Q: The target is the anti-sigma factor antagonist from a Phycisphaerae bacterium.

Target sequence: MAETRSPLTVTNHKDIAVVEFRESKILDELNILQIQQSLNELITSRDRCKILLDFANVEHLTSAALGMLINVNNSIRSQNGQLRLASIRPQLLEVFTITKLNKLFRILPTREEALASFE

Starting minibinder: DKKEVKKKKEKEVEKLLDEKDEEISQRLKEILKLIFKLIDDAKDDEDKEEIYWFFFDVLVEHYKEYVKGDGKAKEALEMLFDIVEALKKSQAQ

Structure prediction before any mutation:
Amino acid sequence: MAETRSPLTVTNHKDIAVVEFRESKILDELNILQIQQSLNELITSRDRCKILLDFANVEHLTSAALGMLINVNNSIRSQNGQLRLASIRPQLLEVFTITKLNKLFRILPTREEALASFE
Amino acid sequence: DKKEVKKKKEKEVEKLLDEKDEEISQRLKEILKLIFKLIDDAKDDEDKEEIYWFFFDVLVEHYKEYVKGDGKAKEALEMLFDIVEALKKSQAQ
Repeated sequence: MAETRSPLTVTNHKDIAVVEFRESKILDELNILQIQQSLNELITSRDRCKILLDFANVEHLTSAALGMLINVNNSIRSQNGQLRLASIRPQLLEVFTITKLNKLFRILPTREEALASFE
Repeated sequence: DKKEVKKKKEKEVEKLLDEKDEEISQRLKEILKLIFKLIDDAKDDEDKEEIYWFFFDVLVEHYKEYVKGDGKAKEALEMLFDIVEALKKSQAQ
């Protein structure tokens, strides 16, 4: 198992899965598919999952990556889970605001605030 | 009840785009048709339907602002078009 190149780093904070992204630019369809698959496995492995996506390392998101996030949000909501997005850089946050996607997601400025927001 | 909501929204779209032949208006028409298909395909998943109706509402509101001359509304529409198209593509997988 020496070469497990997961696109995600997952750590637990109590019952919350704290997810970090290995790549700073989430552009490529193969990478996006791998991320979605890894998140889906995480979601289905937990009952009423609590997932925090920490975007501190992410510099760029494509429309395809945003579509992936919407699908992940749907999957989490379907099992009565909770999703939080944290640490989104100002340039990326503007995309959410202009499109009003910020109304679709629960976005918090920091990992710490996101951790505190779970019910 | 859901059929009545969909019919009302479809009629709203027809009125909104009736006299519009711009490229952005035609693309919006195609994107909204795609959203209606996504809603139909998701009828057993209320969370998905709610998200797709959210996209419908946001697209229509941005288009109304675009017609009023808001330049940022055009940018938002184009971003949303790309997102909805990407969402449809990911459903095929």

A: All structures and binding effects here are computational predictions, with no experimental measurements behind them.

Q: The first trial is F55L/H62L, in the binder's third helix. F55 rests against target I70 and L101, while H62 lies against target K100 and hydrogen-bonds to the I98 backbone. What happens?

A: Predicted binding is improved, and this becomes the running best. Both leucines only graze the target, but binder F54 now meets K100, M79 meets V95, and D45 hydrogen-bonds to S78. Smaller side chains may let the helices settle more closely.

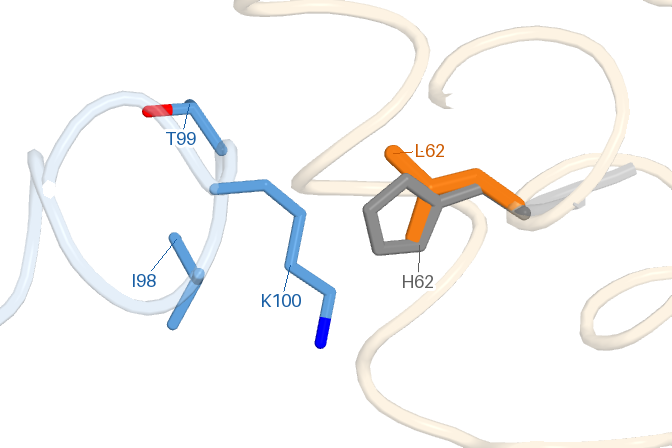
H62L beside target I98, T99 and K100, with the old side chain gray, the new one orange and target residues blue. In every panel, a dashed line is a polar contact in that particular model; the text follows the consensus of the predictions, so the two can differ.

Q: Next is F54H/Q91R. Binder F54 lies against target K100, K103 and L104, and Q91 brushes N71.

A: Predicted binding is unchanged, so the running best stays. H54 keeps K103 and L104 and hydrogen-bonds to the K100 backbone, while R91 remains peripheral. Position 54 apparently accepts a polar ring.

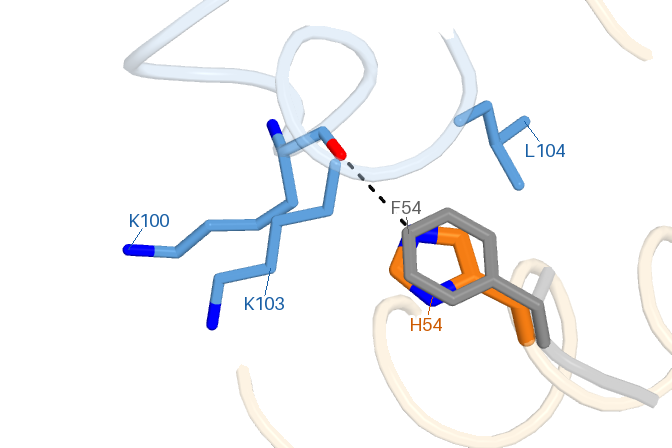
F54H with target K100, K103 and L104.

Q: What about I83R/L87M in the fourth helix? Binder I83 sits against target S63 and L66, and L87 against I70 and N71.

A: Predicted affinity falls sharply, and the pair is dropped. Neither new residue can be placed reliably. A long, charged arginine probably suits the nonpolar surface at L66 poorly, though methionine may share the blame.

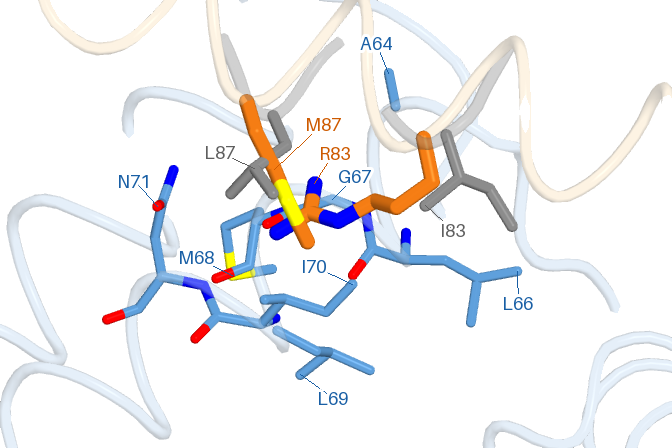
I83R/L87M laid onto the earlier design's pose, with target L66, G67, I70 and N71.

Q: In D45A/A76R, binder loop residue D45 hydrogen-bonds to target S78, and A76 touches I98. How does that fare?

A: It is inferior by the score and is set aside. A45 loses the hydrogen bond. R76 still touches I98, but binder K72 loses its salt bridge to E94 and M79 leaves V95, suggesting that arginine crowds this end of the interface.

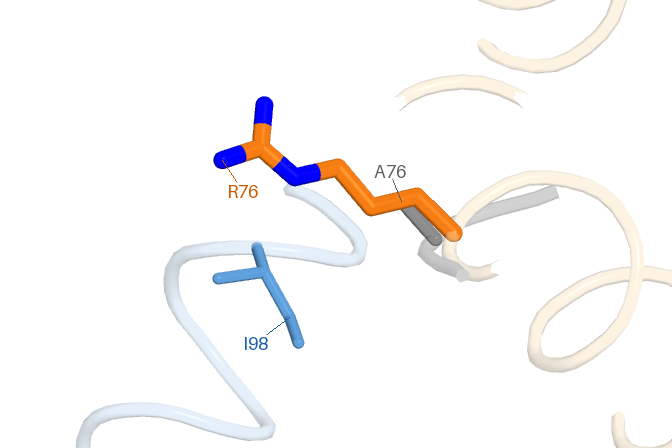
A76R beside target I98.

Q: And I51W/V67K? Binder I51 contacts target L104, while V67 has no lasting contact with the target.

A: The pair is predicted to be severely damaging and is not kept. The model cannot position either residue with confidence. Tryptophan may be too bulky here, or lysine may disturb the binder's own fold.

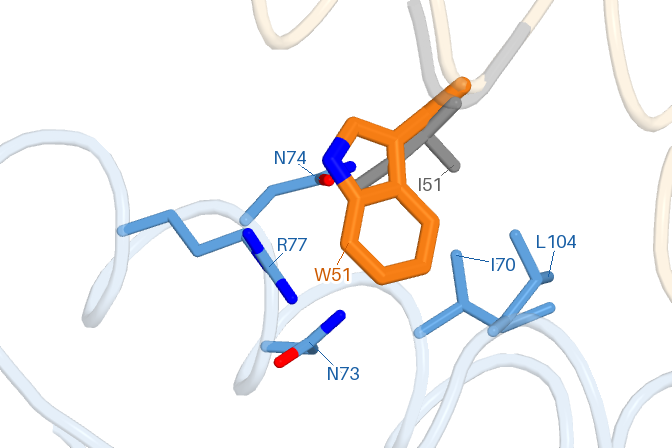
I51W with target I70, N73, N74, R77 and L104.

Q: Then comes D47A/A76G. Binder D47 forms a salt bridge with target R77, and A76 rests on I98.

A: Predicted binding is much stronger, making this the running best. A47 still touches R77, and G76 skims I98 and T99. Binder E61 and E65 now form salt bridges with target K100, which L62 also contacts. Trimming side chains may allow a shift that favors this charge pairing, but neither mutation is isolated.

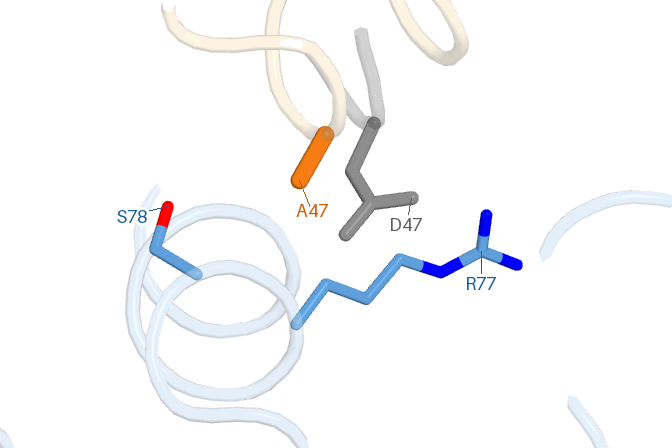
D47A with target R77 and S78.

Q: What does I51Q/F54E do? Binder I51 now touches target N73, N74, R77 and L104, and F54 touches K103 and L104.

A: It is predicted to be tolerated, without replacing the running best. Q51 hydrogen-bonds to N73, N74, R77 and the I70 backbone, and E54 pairs with R77. These bonds may only repay the cost of stripping water from polar groups.

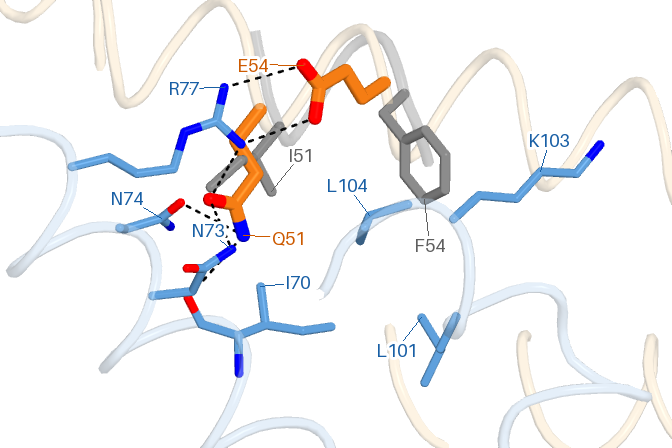
I51Q/F54E with target I70, N73, N74, R77, K103 and L104.

Q: Now F54E/M79I, where binder F54 contacts target K103 and L104, and M79 contacts V95 and T99?

A: Predicted affinity holds level, and the running best stands. E54 forms a salt bridge with R77 and keeps L104, while the shorter I79 retains only T99. Binder L80 gains L101, so small gains and losses may cancel.

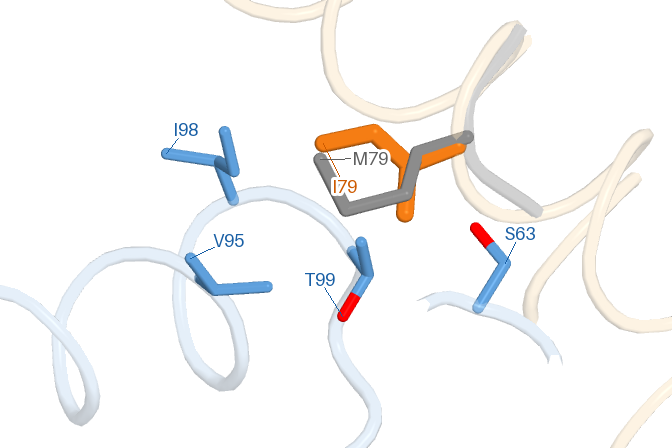
M79I with target S63, V95, I98 and T99.

Q: Consider L62Y/K72L/E75L. Binder L62 lies against target T99 and K100, K72 forms a salt bridge with E94, and E75 touches I98.

A: Predicted binding is reduced, so none is retained. Y62 hydrogen-bonds to the I98 backbone and L75 keeps I98, but L72 disengages, and binder E61 and E65 lose their bridges to K100. The lost charge pairing is a plausible cause.

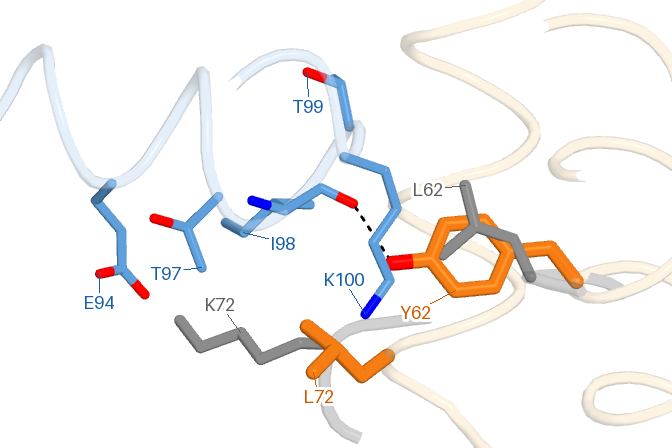
L62Y/K72L with target E94, I98, T99 and K100.

Q: How about K48A/F54E? Binder K48 leans on target N74, and F54 on K103 and L104.

A: Predicted binding is unchanged, as is the running best. A48 still reaches N74, so lysine's charge seems dispensable. E54 again pairs with R77 without a net benefit.

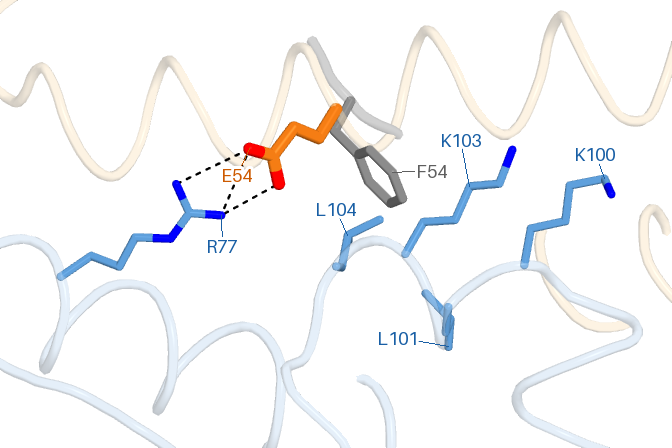
F54E with target R77, K103 and L104.

Q: In D45R/A47V, binder D45 hydrogen-bonds to target S78 and A47 touches R77. What follows?

A: The variant is about equal by the score and is not adopted. R45 makes no stable contact, V47 only grazes N74, and binder K48 loses N74. The S78 hydrogen bond therefore looks nonessential.

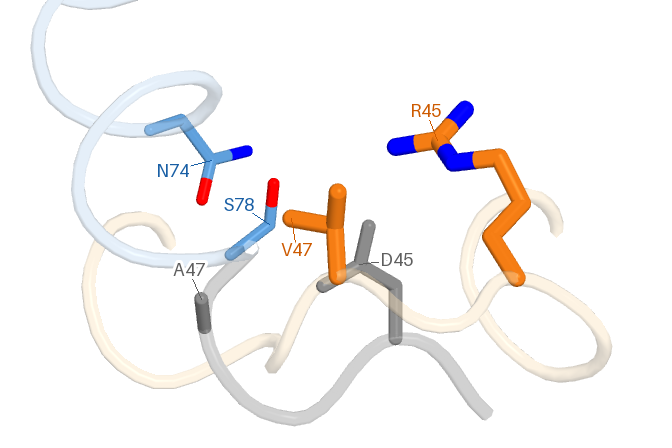
D45R/A47V near target N74 and S78, with the old binder laid onto the new pose.

Q: Next is I51Y/L55H. Binder I51 meets target N73, N74, R77 and L104, and L55 lightly touches I70 and L101.

A: Predicted binding is far weaker, and both are discarded. Y51 contacts I70 and L104 but leaves the polar residues, and H55 disengages. Binder D45 and A47 lose S78 and R77, perhaps because the rings wedge the helix away.

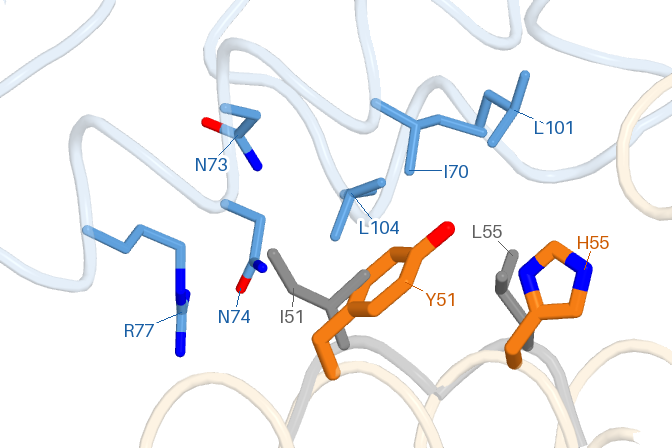
I51Y/L55H with target I70, N73, N74, R77, L101 and L104.

Q: And E61Q/I83N? Binder E61 forms salt bridges with target K100 and K103, while I83 sits against S63 and L66.

A: Predicted affinity falls steeply, so the running best remains. The binder adopts a different pose, with Q61 at A64 and N83 at K100 and L104. Removing a charge and a hydrophobic contact together probably undermines the earlier arrangement.

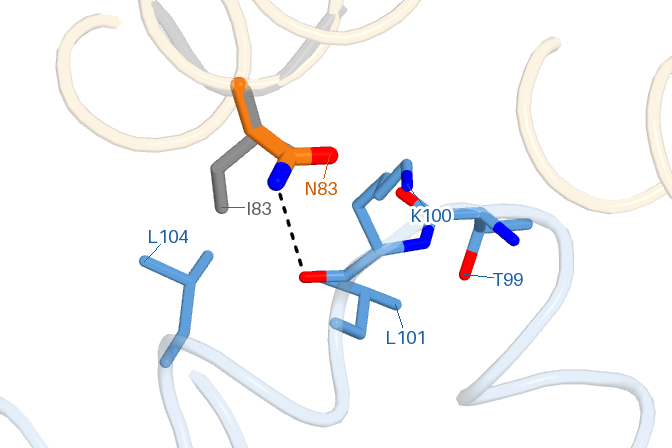
I83N near target T99, K100, L101 and L104, with the old binder laid onto the new pose.

Q: What of K48Y/I51Q/Q91V? Binder K48 touches target N74, I51 touches N73, N74, R77 and L104, and Q91 brushes N71.

A: The combination is predicted to be advantageous and becomes the running best. Y48 lies across N74 and S78 and hydrogen-bonds to S75. Q51 bonds to N73, N74 and the I70 backbone, while V91 stays marginal. Tyrosine and glutamine plausibly complement this polar helix face, though I51Q gave no gain when paired with F54E.

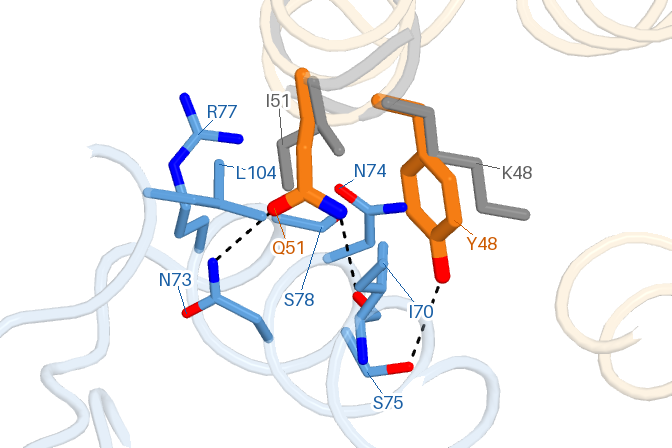
K48Y/I51Q with target I70, N73, N74, S75 and S78.

Q: Then L55F/V58M, with binder L55 against target I70 and V58 against K100?

A: It is far inferior by the score and is not carried forward. F55 adds L104 and M58 adds K103, but binder A47 loses its backbone hydrogen bond to R77, Q51 its bond to N73, and L80 its contact with L101. The extra bulk probably pries the surfaces apart.

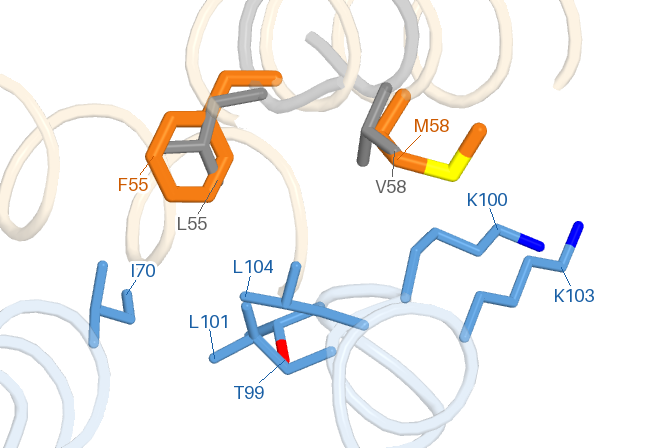
L55F/V58M with target I70, K100, K103 and L104.

Q: What happens with E61D/I83T? Binder E61 forms a salt bridge with target K100, and I83 contacts S63, L66 and L101.

A: Predicted binding is essentially unchanged, so the running best stays. The shorter D61 disengages, suggesting that its bridge is expendable. T83 keeps L66, perhaps because threonine, unlike arginine or asparagine, shares isoleucine's branching next to the backbone.

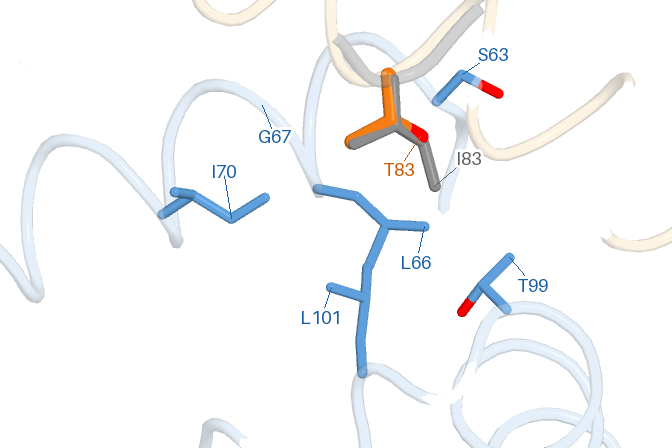
I83T with target S63, L66 and L101.

Q: Which design is best overall?

A: The one carrying D47A/K48Y/I51Q/F55L/H62L/A76G/Q91V, whose predicted binding is far stronger than the start's and whose modelled interface is confident.

Final sequence: DKKEVKKKKEKEVEKLLDEKDEEISQRLKEILKLIFKLIDDAKDDEAYEEQYWFLFDVLVELYKEYVKGDGKAKEGLEMLFDIVEALKKSVAQ

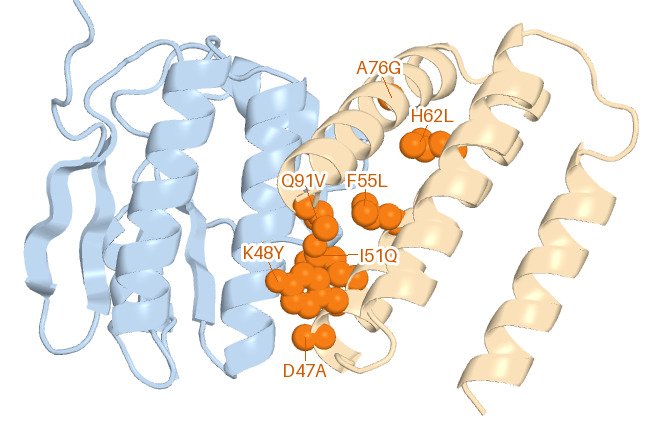
The whole final complex, with the target pale blue, the binder pale orange and side chains that differ from the start as orange spheres.

Q: What does this target want from a binder?

A: The predictions favor compact, mostly nonpolar side chains over target L66, I70, V95, I98, T99 and L101, supplied by binder L55, L62, M79, L80, I83 and L87. They also favor small residues at binder 47 and 76. The polar face from target N73 to S78 suits hydrogen-bonding partners such as Y48 and Q51. Charge pairs complete the interface: binder E61 and E65 with K100, E50 with R77, and K72 with E94. Binder positions 45, 54 and 91 look permissive.

Since mutations came in groups, individual blame is uncertain, but the predictions argue against large rings at binder 51, added bulk at 55 and 58, arginine at 76, arginine or asparagine at 83, and losing several salt bridges at once.